Designing a nanobody against TsaE

The target is the tRNA threonylcarbamoyladenosine biosynthesis protein TsaE from Spirochaetota.

Target sequence: MNKSFISKSVEDTFNIGKSLATDVKPGDVFLISGSLGAGKSVLIRGIAYGLGVEEDLPSPTYTLVNEYSGKYKIYHFDFYRVEDPYELYEIGFEEYIYSDAVSFIEWPSKCGDMTPVDAIVVEINLRGDEREIHITWKK

Starting nanobody, numbered sequentially along the chain: EVQLVESGGGLVQAGGSLRLFCAASGFSLGGAQIAWLRQAPGKRREWVALINPRGKIYYADSVKDRFTISRDNAKNTVSLQMNSLKPEDTAIYFCARTIEVFETLWGQGTQVTVSS

Predicted structure:
């Protein structure tokens, strides 16, 4: 199932994320692509807010993964600085994603052969001053 | 040319067993990440079992200790042994291989129906 949104602001992107939270289920993995500044972390914060997470979710660019608690356990990954997929083995990446937690992965092309099966794919593209957000949801 | 084909589905009574097979053609399953997923009527597709390129295996909690995934490189197949089947296991079962972030190779699926 494909969904598309046009976002005109940071607030729009957040609210789009919040609207997606009602469809989230245990074990869901989100692969979130977009250039720097496209709004990936804002969308993630919106979804997490809808799932009951009260704190901010800054991108864990150096720590690679942060954990939060809401309706579900949540893992937020940022692989921007990953150069060798072996780093993902070192943090136990597969143990995080093959669980009941909900995971959000920024820069998912870095996953290589460990790319999660049947994930929810999100693409945030610049469109002038706006953002186009495409979501390929699980069937 | 490149395909995954599931087989072994059917009708079984609760408590029974079935063995599913996923056969690959056009590529080798050795060193591939292969998953079994299922989709019940009116429900979203969910992963069930996975074997990674190094042979490490993961199961969804709902099937742990009842299902066993295995790979046979000589036959180029992955199988799913399903024991102690329950009506909630009724679904179309798919095998899948992730090629890259936006590309997954899917089989056509095989129906499993567990009657009470």
């Amino acid at each position: 199932m494909n969904k598309s949104f046009i976002s005109k602001s940071v607030e729009d992107t957040f609210n789009i994320g919040k609207s997606l939270a009602t469809d989230v289920k245990p074990g869901d993995v989100f692969l979130i692509s977009g250039s720097l500044g496209a709004g990936k972390s804002v969308l993630i914060r919106g979804i997490a807010y809808g799932l009951g997470v009260e704190e901010d979710l800054p991108s864990p660019t150096y720590t690679l993964v942060n954990e939060y608690s809401g309706k579900y356990k949540i893992y937020h990954f940022d692989f921007y600085r990953v150069e060798d997929p072996y780093e993902l083995y070192e943090i136990g990446f597969e143990e995080y994603i093959y669980s009941d937690a909900v995971s959000f992965i920024e820069w998912p092309s870095k996953c290589g052969d460990m790319t999660p099966v049947d994930a929810i794919v999100v693409e945030i593209n610049l469109r002038g001053d706006e953002r186009e957000i495409h979501i390929t949801w699980k069937k | 040319e490149v395909q995954l084909v599931e087989s072994g589905g059917g009708l079984v009574q609760a408590g029974g067993s079935l063995r599913l097979f996923c056969a690959a053609s056009g590529f080798s399953l050795g060193g591939a990440q292969i998953a079994w997923l299922r989709q019940a009527p009116g429900k979203r597709r969910e992963w069930v079992a996975l074997i990674n390129p190094r042979g490490k295996i993961y199961y969804a909690d709902s099937v742990k200790d009842r299902f066993t995934i295995s790979r046979d490189n000589a036959k180029n197949t992955v199988s799913l042994q399903m024991n102690s089947l329950k009506p909630e296991d009724t679904a179309i079962y798919f095998c899948a291989r992730t090629i890259e972030v936006f590309e997954t190779l899917w089989g056509q699926g095989t129906q499993v129906t567990v009657s009470s």

All structures here are computed, and the effect of each substitution is inferred from those predictions rather than measured.

The first variant carries T98N, and predicted binding is essentially unchanged. In the nanobody's CDR3 loop, Thr98 rests against the target's Thr115. Asn instead hydrogen bonds to the backbone of Thr115 and Pro116 and touches Val117, while framework Arg45 loses its backbone hydrogen bond to the target's Lys139. The gains and losses may cancel, and the starting design remains the running best.

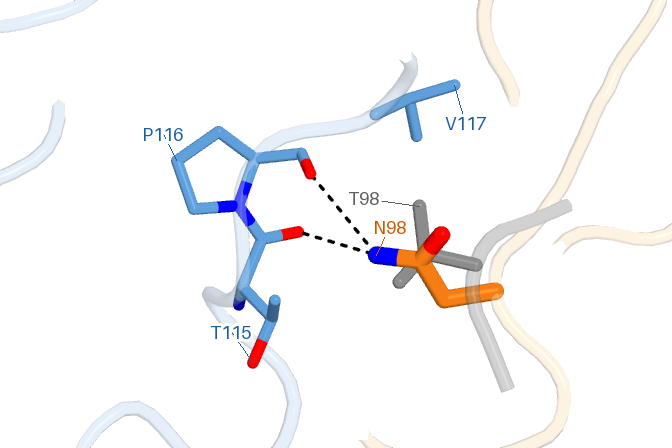
T98N beside target Thr115, Pro116 and Val117, with the old side chain in gray, the new one in orange and target residues in blue. The close-ups each come from a single predicted structure, whose polar contacts are dashed; the text goes by what most predictions agree on, which may be fewer bonds.

T98D is predicted to weaken binding sharply, and the model cannot place this variant on the target with confidence. Asp is about the size of the tolerated Asn, so charge is the likely problem: a carboxylate is costly to bury and cannot donate hydrogen bonds to backbone carbonyls.

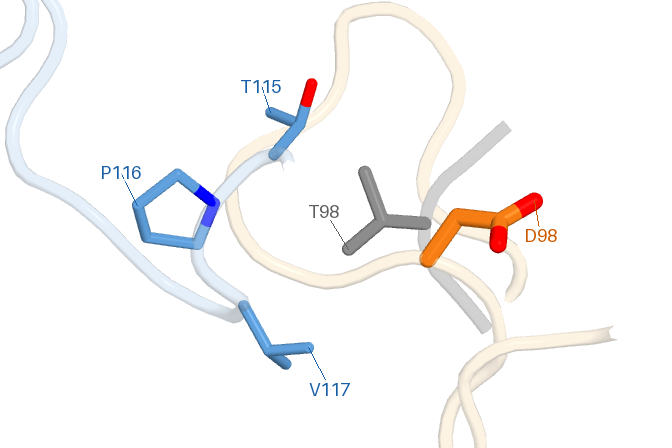
T98D laid onto the earlier design's pose, near target Thr115, Pro116 and Val117.

With Y58M, in CDR2, predicted binding stays about the same. Tyr58 hydrogen bonds to the target's Glu94 and Glu95 and lies against both, as well as against target Tyr98. Met keeps only the packing on the glutamates, which suggests that the hydrogen bonds are dispensable. The starting design is retained.

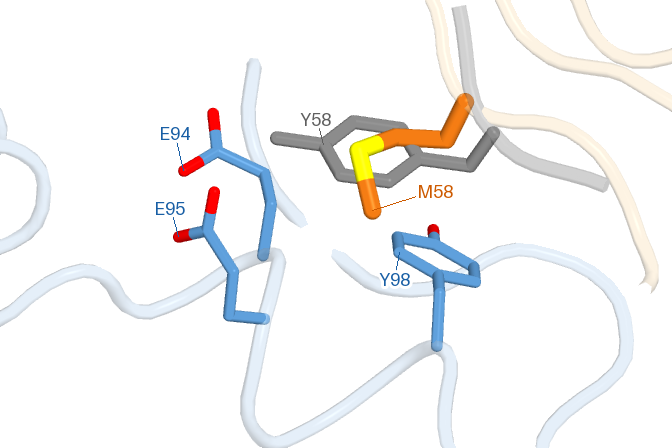
Y58M with target Glu94, Glu95 and Tyr98.

N52R greatly reduces predicted binding. Asn52, also in CDR2, sits against the target's Glu94 and hydrogen bonds to it, whereas the Arg variant has no reliable docked position. A positive charge might seem ideal beside a glutamate, but Arg may be too long for the space.

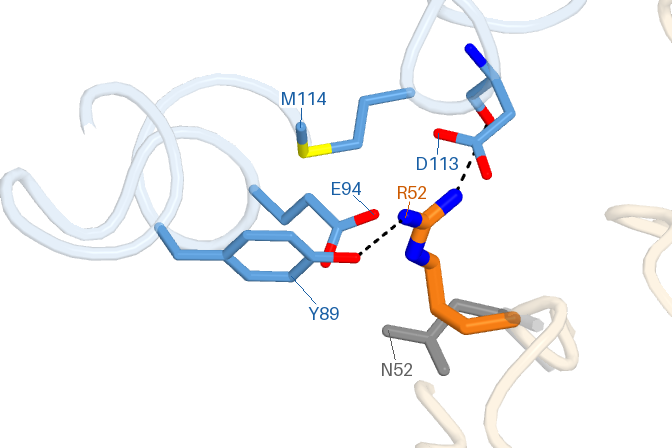
N52R among target Tyr89, Glu94, Asp113 and Met114.

Predicted binding also falls steeply with N52D, and again the complex is uncertain. Asp preserves the shape of Asn but swaps a hydrogen bond donor for a negative charge, which probably repels the target's Glu94. The nanobody keeps Asn52.

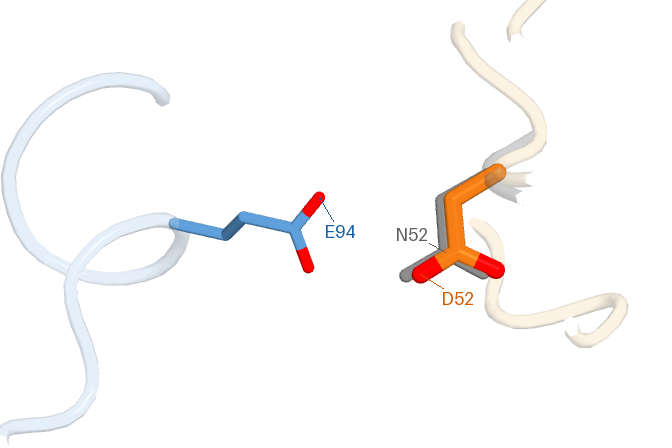
N52D laid onto the earlier design's pose, next to target Glu94.

Y58W makes no appreciable difference to predicted binding. Like Tyr, Trp covers the target's Glu94, Glu95 and Tyr98 and hydrogen bonds to Glu95, although the bond to Glu94 is gone, as is the backbone bond from nanobody Arg45 to target Lys139. The larger ring appears to fit without adding anything, and Tyr stays.

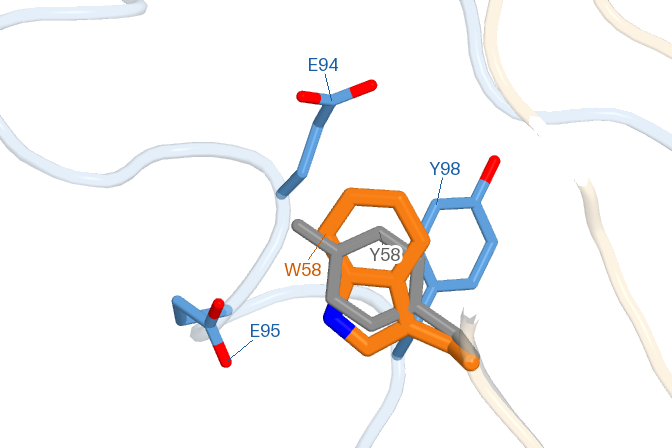
Y58W with target Glu94, Glu95 and Tyr98.

P53A improves predicted binding. Pro and Ala both touch the target's Asp113 from this CDR2 position, so the differences lie elsewhere: the neighboring Arg54 gains a salt bridge to target Glu94, and Val101 in CDR3 loses contact with target Ser109. Removing the proline ring may let the loop settle more comfortably against this acidic surface. This variant becomes the running best.

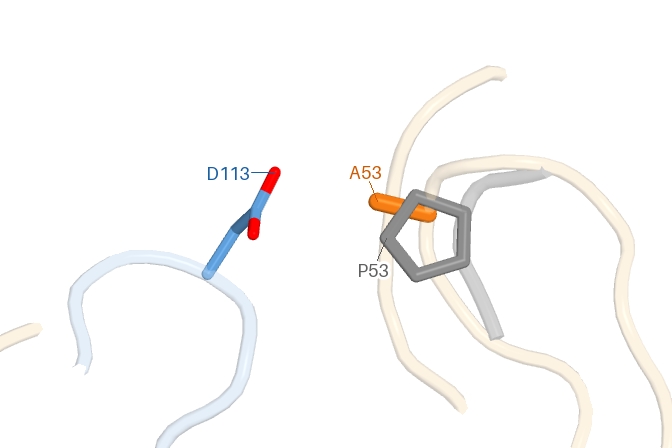
P53A beside target Asp113.

Adding L50F is predicted to weaken binding substantially. Either side chain at this CDR2 position lies against the target's Tyr98. With Phe, however, the nanobody's Ala53 and Arg54 lose their contacts with target Asp113, and Tyr58 loses its hydrogen bond to Glu94. The bulkier ring seems to displace CDR2, and new hydrogen bonds from nanobody Gln33 and Thr98 to the target backbone do not compensate. Leu50 is kept.

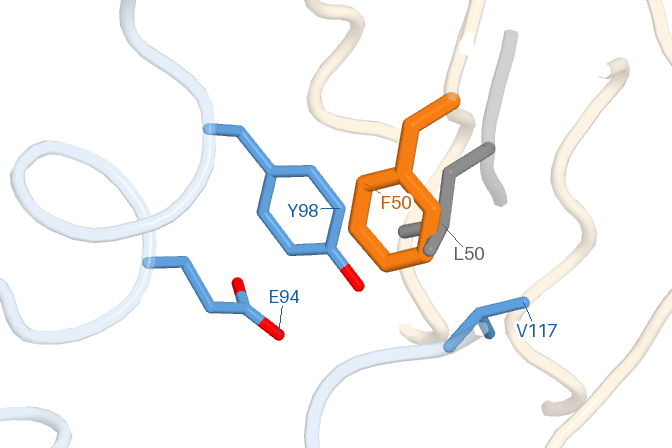
L50F with target Glu94, Tyr98 and Val117.

With T98A, predicted binding is improved. Ala keeps the contact with the target's Thr115 and also meets Val117, although framework Gln39 loses a hydrogen bond to the backbone of target Lys139. A smaller side chain making an additional contact suggests that the target loop can now sit closer. The running best becomes P53A+T98A.

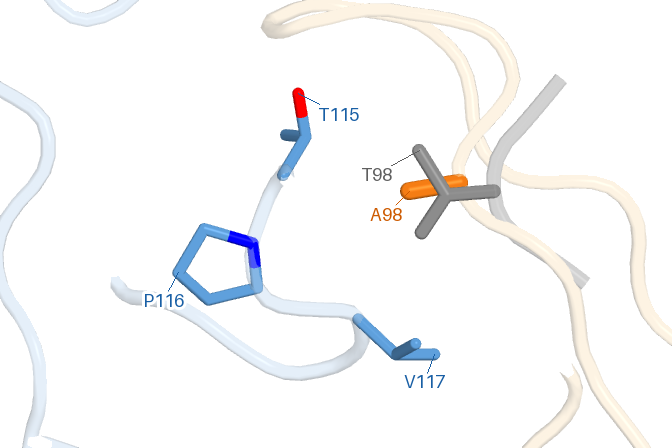
T98A with target Thr115, Pro116 and Val117.

S28T leaves predicted binding much as it was. Neither Ser nor Thr at this CDR1 position makes a persistent contact with the target, so the added methyl group has little to act on. It is not carried forward.

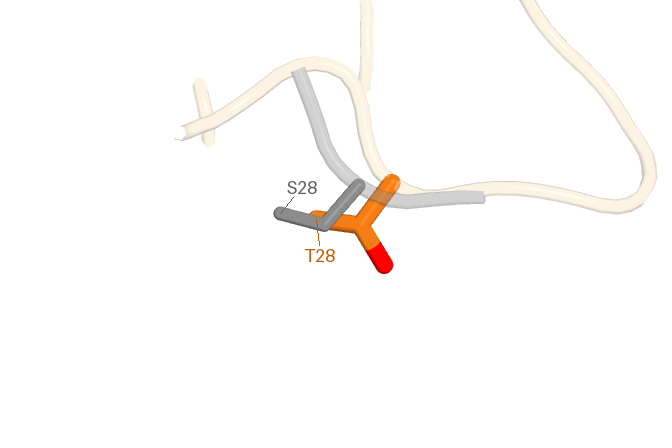
S28T, with no target residue close enough to be drawn.

A98I brings a large drop in predicted binding. Ile touches the same target residues as Ala, Thr115 and Val117. Elsewhere, framework Leu37 gains contact with Val117, and Arg54 in CDR2 leaves target Tyr89. A bulky, branched side chain probably crowds this site and shifts the nanobody, whereas Asn may have offset its size with hydrogen bonds. Ala98 remains.

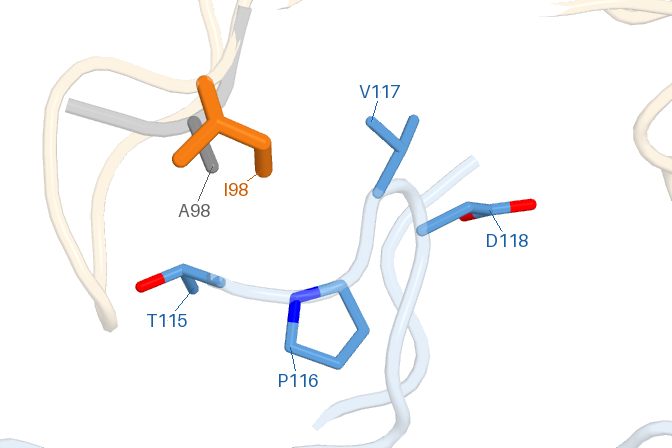
A98I with target Thr115, Pro116, Val117 and Asp118.

For F102Q, predicted binding is about level with the running best. Phe102 in CDR3 lies across Val121 and Glu123 on a target strand. Gln gives up Val121 but stays against Glu123 and hydrogen bonds to it, apparently an even trade of nonpolar for polar contact. Phe is retained.

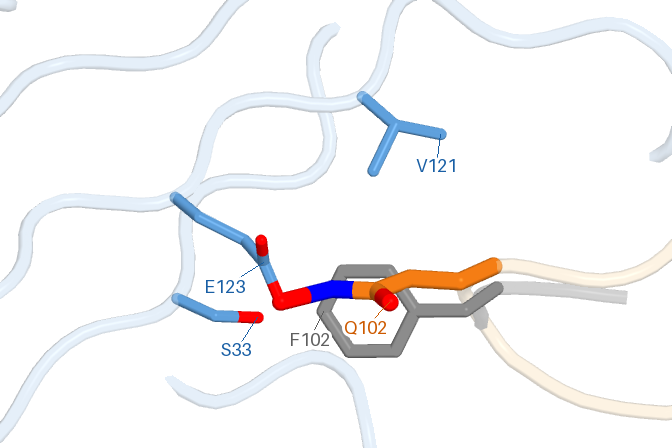
F102Q with target Ser33, Val121 and Glu123.

T104I reduces predicted binding. Thr104 in CDR3 only grazes the target's Val117, and Ile makes fuller contact with it. However, nanobody Ala98 loses its own contact with Val117, even as Gln39 regains its bond to the backbone of target Lys139. Ile may be competing with Ala98 for the same surface, and it is dropped.

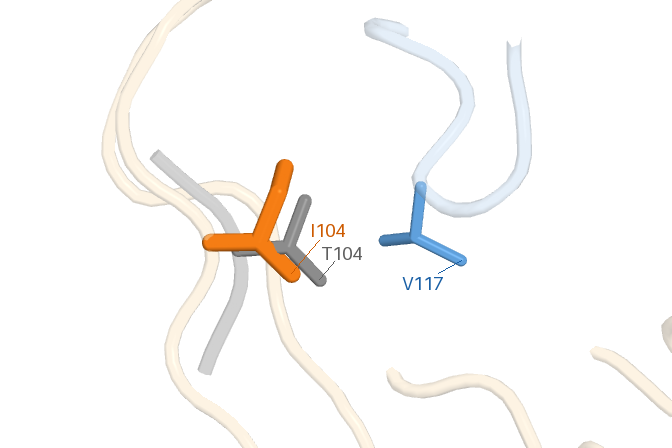
T104I beside target Val117.

Y58L is predicted to weaken binding. Leu still touches the target's Glu94 and Glu95 but loses Tyr98 and the hydrogen bond to Glu95. Met was tolerated with similar losses, so these alone are an unlikely explanation. The shorter, branched Leu may change how the nanobody sits, since in CDR1 Gln33 loses its bond to the backbone of target Thr115 and Ala35 leaves Val117. Tyr58 stays.

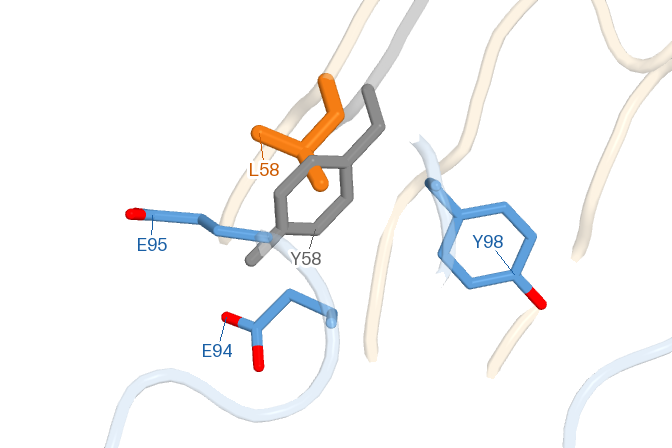
Y58L with target Glu94, Glu95 and Tyr98.

E100S is predicted to strengthen binding. Glu100 in CDR3 hardly reaches the target's Thr115, whereas Ser100 hydrogen bonds through its backbone to target Lys138. Nanobody Thr104 gains a hydrogen bond to the backbone of Val117, Val101 regains Ser109, and framework Arg44 meets Trp137 and moves away from the like charge of Lys138, though Arg45 loses its backbone bond to Lys139. The benefit may come from better seating of CDR3 once a long, acidic side chain is removed. The running best is now P53A+T98A+E100S.

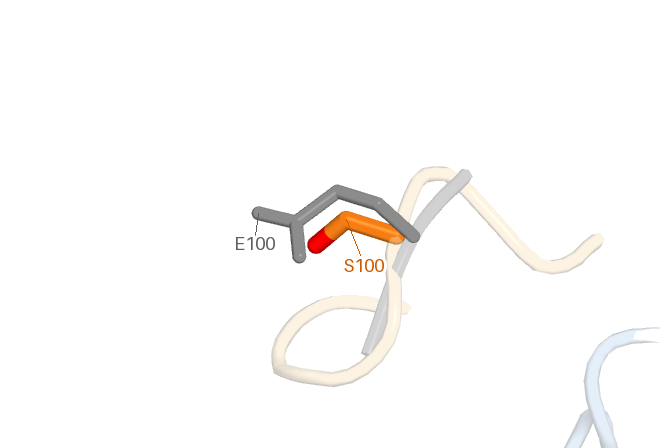
E100S, with no target residue close enough to be drawn.

With V101T, predicted binding is effectively unchanged. Val101 in CDR3 nestles against the target's Leu31, Pro108 and Ser109. Thr has nearly the same shape and keeps Leu31 and Pro108, so shape may matter more here than a fully nonpolar surface. The running best keeps Val.

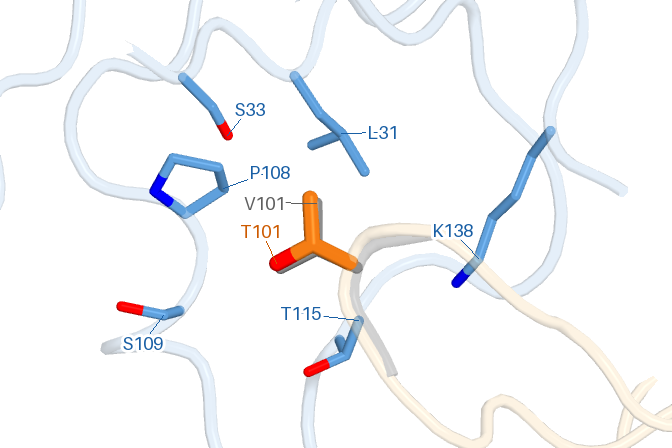
V101T with target Leu31, Ser33, Pro108, Ser109, Thr115 and Lys138.

Predicted binding is reduced by Y58N. Asn only brushes the target's Glu94 and Glu95, without the hydrogen bond or the Tyr98 contact that Tyr provides. As with Leu, nanobody Gln33 and Ala35 lose their hold on target Thr115 and Val117, and here Gln33 also leaves Met114. The position seems to need the reach of Tyr, Trp or Met, and Asn is not kept.

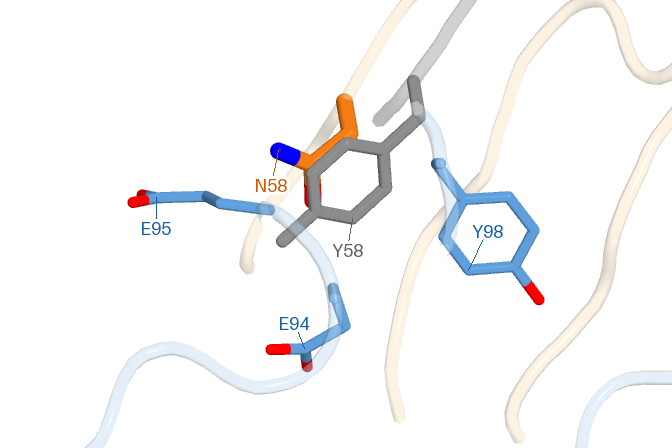
Y58N with target Glu94, Glu95 and Tyr98.

F102Y neither raises nor lowers predicted binding appreciably. The ring still covers the target's Val121 and Glu123, and the new hydroxyl can hydrogen bond to target Ser33. Such a bond may do little more than replace one to water, so Phe stays.

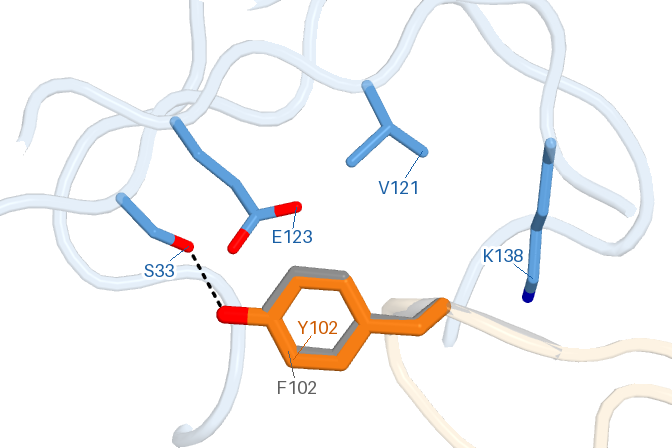
F102Y with target Ser33, Val121, Glu123 and Lys138.

The best design overall is P53A+T98A+E100S. Its modelled interface is confident, and its predicted binding is greatly improved over the start.

Final sequence: EVQLVESGGGLVQAGGSLRLFCAASGFSLGGAQIAWLRQAPGKRREWVALINARGKIYYADSVKDRFTISRDNAKNTVSLQMNSLKPEDTAIYFCARAISVFETLWGQGTQVTVSS

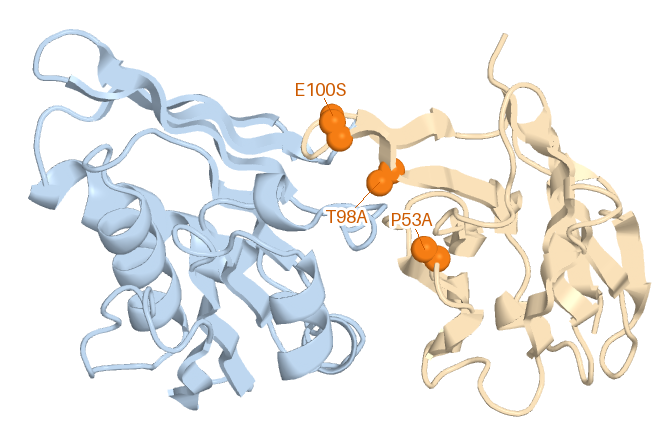
The final complex, with the target in pale blue, the nanobody in pale orange and the side chains that differ from the start as orange spheres.

Against the target loop from Asp113 to Asp118, the predictions favor small nanobody side chains and a close approach. Ala does best at position 98, where Asp and Ile should be avoided. Ala is also preferred to Pro at 53, and nearby in CDR3, Ser is preferred to Glu at 100 and Thr to Ile at 104.

At the target's Glu94, Glu95 and Tyr98, the predictions favor neutral Asn over either Arg or Asp at nanobody position 52, and Leu over the bulkier Phe at 50. Position 58 calls for a long or aromatic side chain such as Tyr, Trp or Met, and does worse with Leu or Asn. The CDR3 tip is more forgiving, accepting Val or Thr at 101 and Phe, Tyr or Gln at 102.

The modelled interface also rests on salt bridges from nanobody Arg44, Arg45, Arg54 and Lys56 to target Asp28, Asp118, Asp113 and Glu95, respectively, and on Trp47 lying against target Tyr98, though none of these positions was varied. Overall, the predictions favor keeping that charge pairing and trimming side chains that may hinder close fit, while avoiding added bulk at the center of the interface.